Designing a minibinder against Nocardioides sp. phosphopantetheine adenylyltransferase

Target sequence: MTRAVCPGSFDPVTNGHLDIVRRAAAIFDELVVATGTNVSKSRLFDPEERLEMLREVCADLPNVTVMGFTGLIVDFCRDIDAQAIVKGLRGGNDYEYELPMAQMNAHLTGVETVFLTTHASWGYVSSSLVKEVASLGGDVSALVPPAVHGRLQARLAAG

Starting binder: MEEFFEKLGKKIEDIEAYKVKYGDDRTSYVFKFKDDTDYLLLGLEDEDGDIFLYMRVRITPETKEEVLSEFGIDSDKMIPIDIKELLN

Here is the predicted structure of the unmutated complex.
């Protein structure tokens, strides 16, 4: 039985995130999509909203569970008996940024990090880009799942 | 994050926080504890500004720089920050 964790803010989840989740779910026996509940200075969606969106867009994936967590990611992995962290890579800067932590996580805890390359179709997509373009009135419907697009439109209209 | 530090028995006033920027996109964070100098807590910022806390790392005054270097963190580039800026 192999279990992996796919962590992220998912504020909101994008088609790029979902692509990685679907591909990881095909590789591991179980996948936990985990949104951190450590709050930074500015969020578009609160943690419960992010969990709801993730559950909706992952509903057709029977081996995916959505969870929130706080604290150390490696402790979360141990608490749920996960052997790997899955990260998507959009470019070389992502790899150089993540590599030292991945190496030391494996050395100190035994939790491996698995990198999946982002499909070229989604290489430019990020939650930050989606939020920026949508806030300026741009059409992001092709970049996010339909359920997410509806929530994004509603949040921006409510202001 | 406040709740996490409380569970560790740490008061916010006893936490020294630092940031280290990597190019334009990403920030690492280092947390030192005034009442427990044997450890650093390391975190990475994601694209949306959430800080994922990765691990506690044991240090000594003699090993601190070598340990940080193994995580790709240049101690000379660590910028002190007010931890309250992270705790909305």
């Amino acid at each position: 039985m192999t279990r992996a964790v796919c962590p992220g803010s998912f504020d909101p989840v994008t088609n790029g995130h979902l692509d990685i989740v679907r591909r990881a779910a095909a590789i591991f026996d179980e996948l936990v999509v985990a949104t951190g509940t450590n709050v930074s200075k500015s969020r578009l969606f609160d943690p419960e909203e992010r969990l709801e969106m993730l559950r909706e867009v992952c509903a057709d994936l029977p081996n995916v569970t959505v969870m929130g967590f706080t604290g150390l990611i490696v402790d979360f992995c141990r608490d749920i008996d996960a052997q790997a962290i899955v990260k998507g890579l959009r470019g070389g800067n992502d790899y150089e940024y993540e590599l030292p932590m991945a190496q030391m996580n494996a050395h100190l805890t035994g939790v491996e990090t698995v990198f999946l390359t982002t499909h070229a179709s989604w290489g430019y997509v990020s939650s930050s880009l989606v939020k920026e373009v949508a806030s300026l009135g741009g059409d992001v419907s092709a970049l996010v799942p339909p359920a997410v697009h509806g929530r994004l439109q509603a949040r921006l209209a409510a202001g | 994050m406040e709740e996490f530090f409380e569970k560790l028995g740490k008061k916010i006033e006893d936490i020294e926080a630092y940031k280290v920027k990597y190019g334009d996109d990403r920030t690492s964070y280092v947390f030192k504890f005034k009442d427990d100098t044997d450890y650093l807590l390391l975190g990475l910022e994601d694209e949306d500004g959430d800080i994922f806390l990765y691990m506690r790392v044991r240090i000594t005054p003699e090993t601190k720089e070598e340990v940080l270097s193994e995580f790709g963190i240049d101690s000379d580039k660590m910028i002190p920050i007010d931890i309250k800026e992270l705790l909305n």

All structures and binding effects described here were predicted by computation, and none is an experimental finding.

1. The predicted verdict on R26->Q/E47->R/Y54->N was greatly reduced binding. In the starting binder, R26 and E47 formed salt bridges with target D94 and R90, and Y54 lay against target I73 and M101. The variant could not be placed reliably on the target. Removing both charge pairs and a large ring may have been too much, but no single replacement could be blamed.

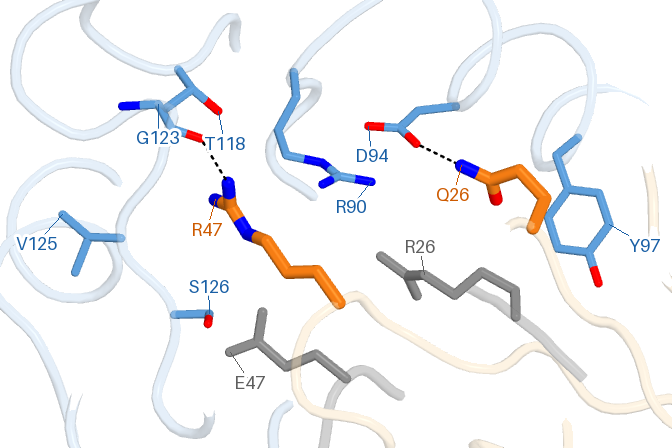
Binder E47->R and R26->Q near target R90, D94 and Y97, with old side chains in gray, new ones in orange and target residues in blue. These views use one predicted model apiece and draw its polar contacts as dashes; the text goes by what most predictions agree on, which may be fewer bonds.

2. Modelling D50->T/Y54->E suggested about the same binding as the start. On binder strand 4, T50 still touched target S9 and S40 but gave up the aspartate's hydrogen bonds to them and its salt bridge to R43. E54 left target I73, stayed against M101 and paired with K87. Gains and losses may have cancelled, and the starting binder was retained.

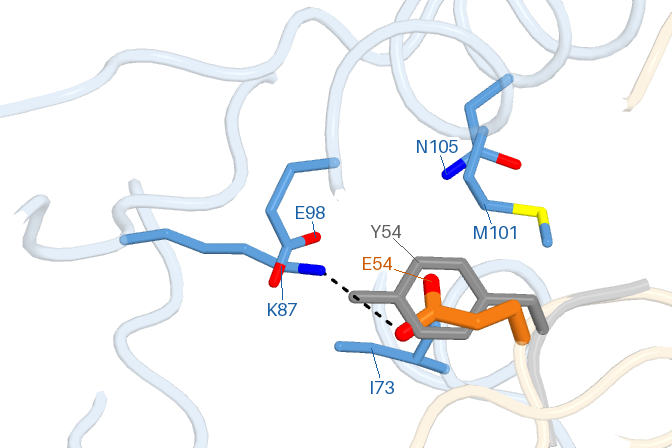
Binder Y54->E with target I73, K87 and M101.

3. With T27->S/Y54->Q, predicted binding went up. S27, on strand 2, kept the backbone hydrogen bond to target Y97. Q54 touched target M101 but no longer I73, and binder I51 gained a backbone hydrogen bond with target V39. Position 54 evidently did not require a ring, though the two replacements' contributions could not be separated. This became the best design so far.

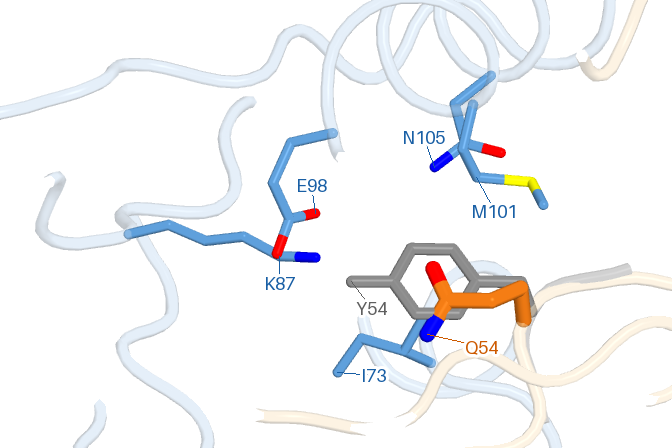
Binder Y54->Q with target I73, K87 and M101.

4. The computed verdict on E45->T was improved binding. This strand 3 position lost a salt bridge to target K41 but kept its backbone hydrogen bond to Y97. Binder K19 no longer sat near the like-charged target K41, and binder D48 gained contact with target S128. Those shifts, or threonine's preference for strands, may have outweighed the lost charge pair. T45 was carried forward.

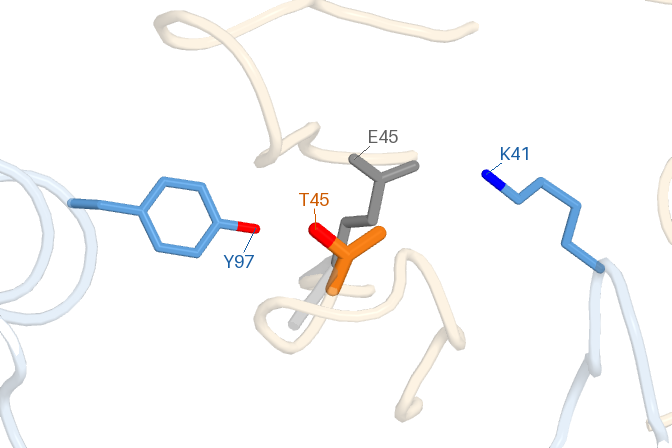
Binder E45->T with target K41 and Y97.

5. Modelling F71->S suggested essentially unchanged binding. The phenylalanine on binder helix 2 had rested against target M101 and M104, which serine only grazed. Binder M55 moved from target L108 onto those two methionines, perhaps compensating for the missing ring. F71 stayed.

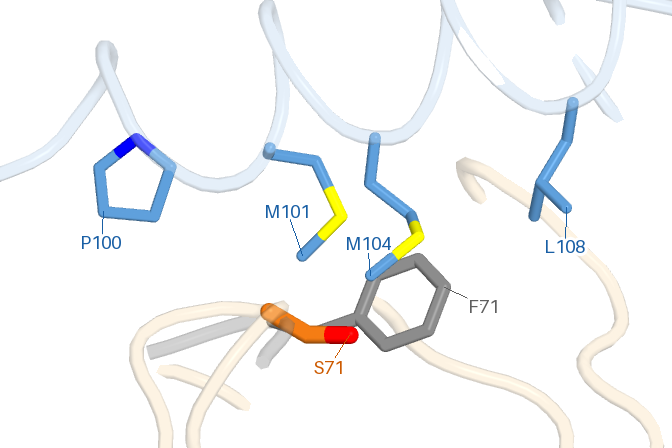
Binder F71->S with target P100, M101 and M104.

6. When F4->Y was made, predicted binding rose. In the best design so far, this helix 1 residue touched only target G71, whereas tyrosine reached L72 as well. Binder F71 also gained contact with target L108. The hydroxyl made no identified hydrogen bond, so fuller coverage of the target loop seemed the likelier explanation. Y4 was kept.

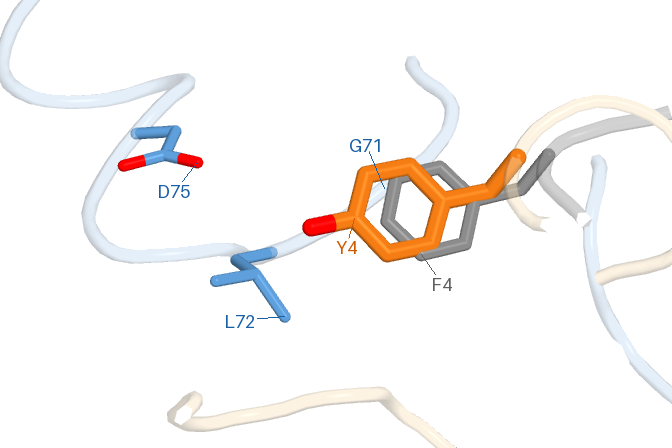
Binder F4->Y with target G71 and L72.

7. The predicted verdict on M1->D/Y22->V/D50->L was much weaker binding. M1 had only brushed target N38, but Y22 had covered target E96 and Y97, and D50 had hydrogen-bonded to S9. No dependable binding arrangement emerged. Shrinking the ring and putting leucine beside a polar loop were both plausible causes, but neither was tested alone.

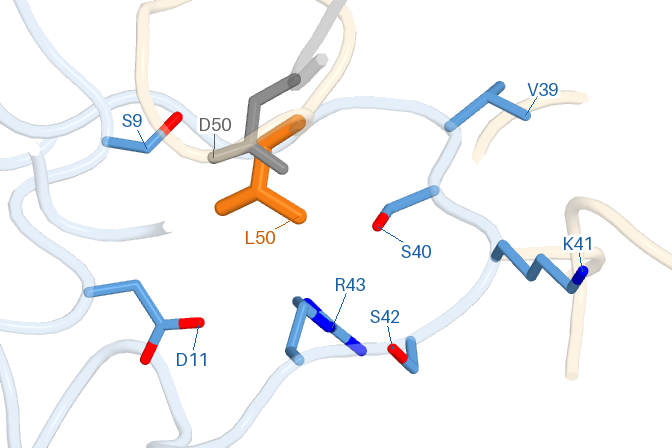
Binder D50->L with target S9, S40 and R43.

8. Modelling D14->N suggested no appreciable change in binding. Neither residue at this binder loop position made lasting contact with the target, which probably explained why the charge mattered little. D14 was retained.

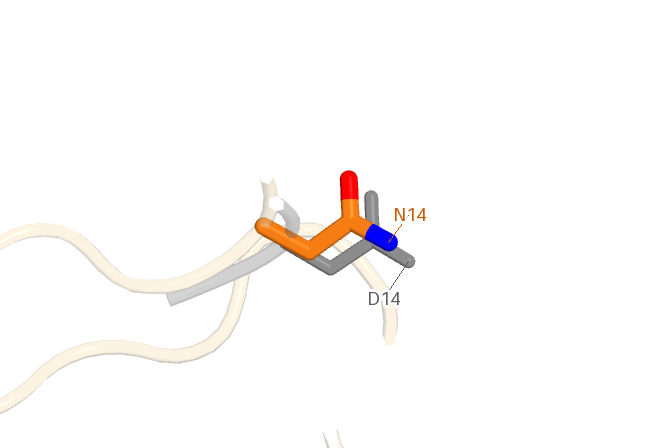
Binder D14->N, with no target residue near enough to be drawn.

9. With R26->K/D46->N/F71->L, predicted binding fell sharply. Arginine 26 had formed salt bridges to both target D94 and E98, while lysine kept only D94. N46 gained a hydrogen bond to target S9, and L71 held M101 and M104 but lost L108. Since serine had been tolerated at 71, suspicion fell more on the loss of arginine's broad charged group, although this remained an inference.

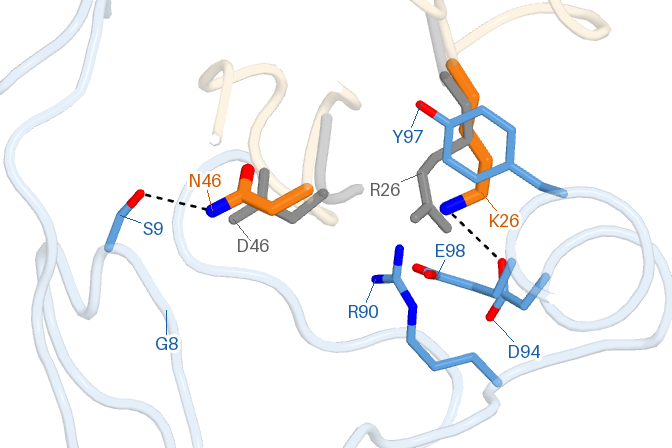
Binder R26->K and D46->N with target S9, D94, Y97 and E98.

10. The computed verdict on Y22->W was reduced binding. On strand 1, tryptophan met the same target residues as tyrosine, E96 and Y97. The larger ring found no new partner, and the contacts did not explain the decline.

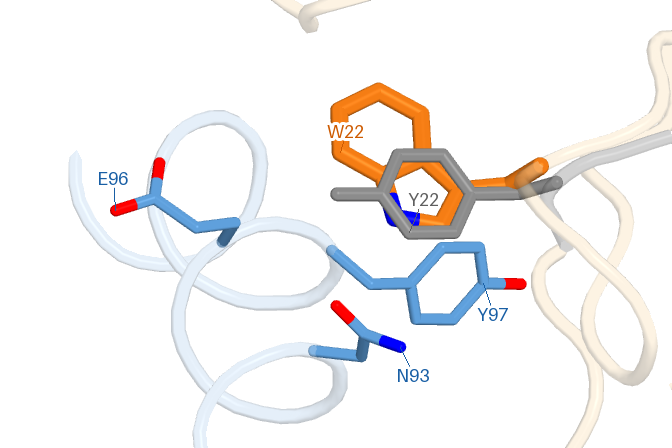
Binder Y22->W with target E96 and Y97.

11. Modelling D48->N suggested poorer binding. The loop aspartate had hydrogen-bonded to the backbone of target S127 and S128 and to the S128 side chain. Asparagine kept only the S128 backbone bond of these, and new bonds to target S9 and S127 did not make up for it. The two serines begin a helix, where free backbone NH groups favor a negative charge, so the carboxylate was probably the better partner.

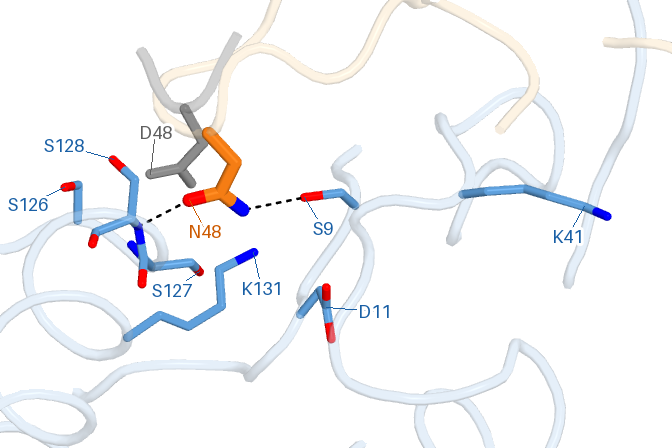
Binder D48->N with target S9, S127 and S128.

12. When L41->Q was made, predicted binding went down. Both side chains on strand 3 had only marginal contact with target L72. However, binder L53 lost its contact with L72 and its backbone hydrogen bond to target I73, and binder D48 lost a bond to S128. L41 may have mattered indirectly, by supporting the neighbouring strand.

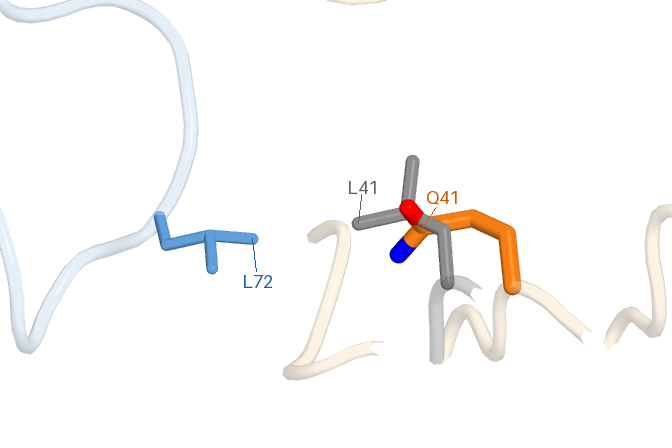
Binder L41->Q with target L72.

13. The predicted verdict on L42->V was weaker binding. Valine still reached target M101 from strand 3, but binder L53, M55 and F71 lost touch with target L72, V74 and L108, respectively. The shorter side chain may have changed how the whole hydrophobic face was seated.

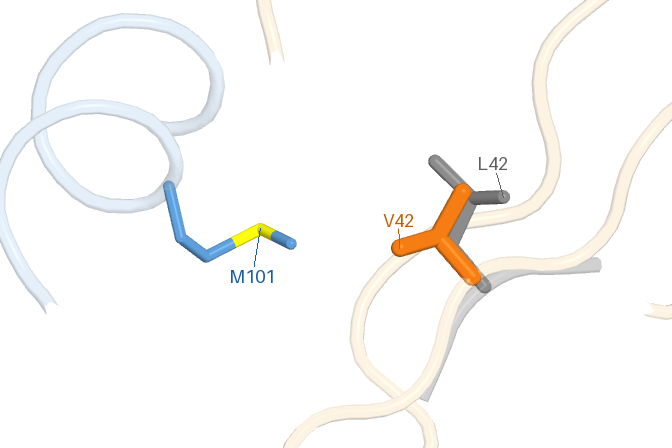
Binder L42->V with target M101.

14. Modelling L53->D suggested far poorer binding. Leucine had lain against target L72 while its backbone hydrogen-bonded to I73, anchoring strand 4. Aspartate lost both interactions and instead paired with target K87, close to the like-charged E98. Binder L42 and Q54 also left target M101. A charge at this nonpolar site appeared to displace the strand, and L53 was retained.

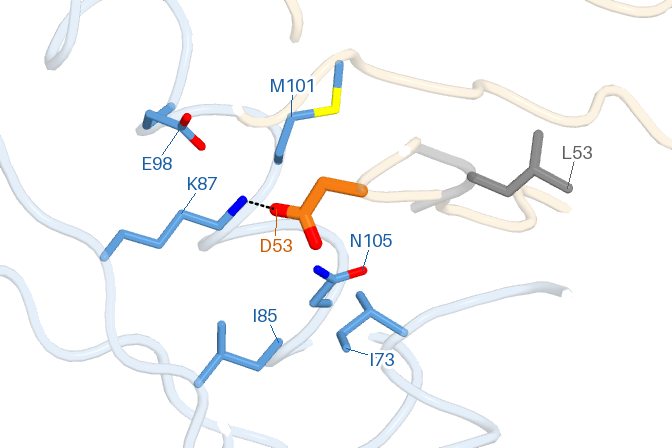
Binder L53->D with target I73, K87 and E98, showing the old binder overlaid on the new pose.

15. With M55->N, predicted binding went up. Methionine had touched target V74, N105 and L108. Asparagine gave up L108 but kept V74 and hydrogen-bonded to N105. Binder Q54 gained a backbone hydrogen bond with target V74, and binder R56 reached L72. The shorter, polar side chain probably let strand 4 pair more closely with the target. N55 joined the best design so far.

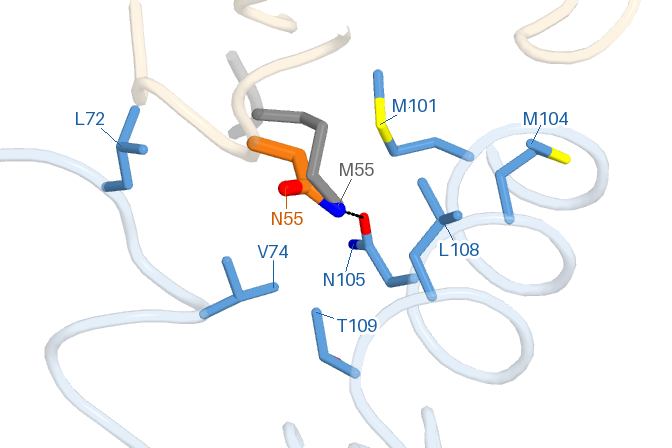
Binder M55->N with target V74, N105 and L108.

16. The computed verdict on Y39->K/I59->V/E70->N was improved binding. Positions 39, on strand 3, and 59, in a loop, had no persistent target contact before or after. On helix 2, N70 touched target M104 just as glutamate had. The contacts offered no explanation, and all three replacements were carried forward together.

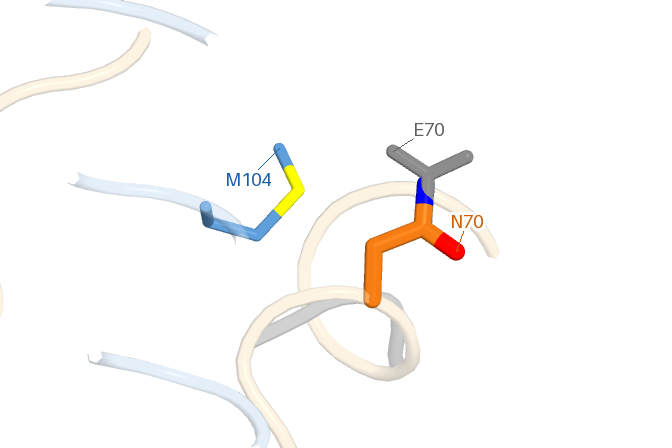
Binder E70->N with target M104.

The best design overall combined F4->Y/T27->S/Y39->K/E45->T/Y54->Q/M55->N/I59->V/E70->N. It was predicted to bind far better than the start, with a confidently modelled interface.

Final binder: MEEYFEKLGKKIEDIEAYKVKYGDDRSSYVFKFKDDTDKLLLGLTDEDGDIFLQNRVRVTPETKEEVLSNFGIDSDKMIPIDIKELLN

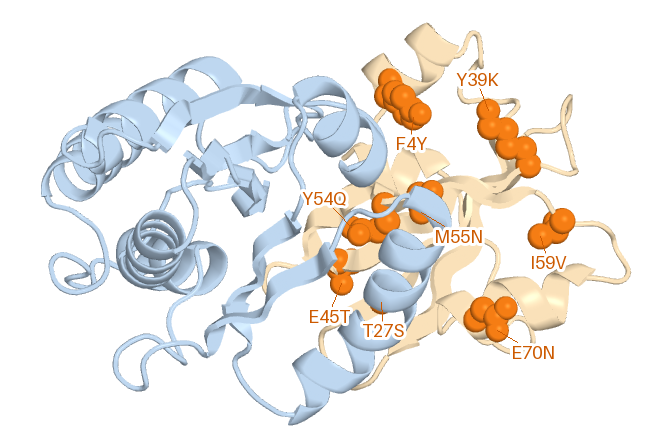
The final complex, with the target in pale blue, the binder in pale orange and side chains that differ from the start as orange spheres.

The predictions favored a binder whose strand 4 hydrogen-bonded to the backbone of target I73 and V74. Around that pairing, they favored leucine at binder 53 and tyrosine at 4 against target G71 and L72, and asparagine at 55 for target N105. Binder L42, L44, Q54 and F71 covered target M101, although the ring at 71 was dispensable in one variant. Binder F52 met target G8, S9 and F69, but was never varied.

At the polar edges, the models favored aspartate at binder 48 for target S126 to S128 and tyrosine at 22 beside target Y97, which also took backbone hydrogen bonds from binder 27 and 45. Arginine at 26 suited target D94 and E98, though it was only replaced in combinations. The changes to avoid, by prediction, were a negative charge at 53, a neutral amide at 48, tryptophan at 22, glutamine at 41 and a shorter side chain at 42. A new salt bridge was no assurance of better predicted binding, especially when it came at the cost of backbone pairing.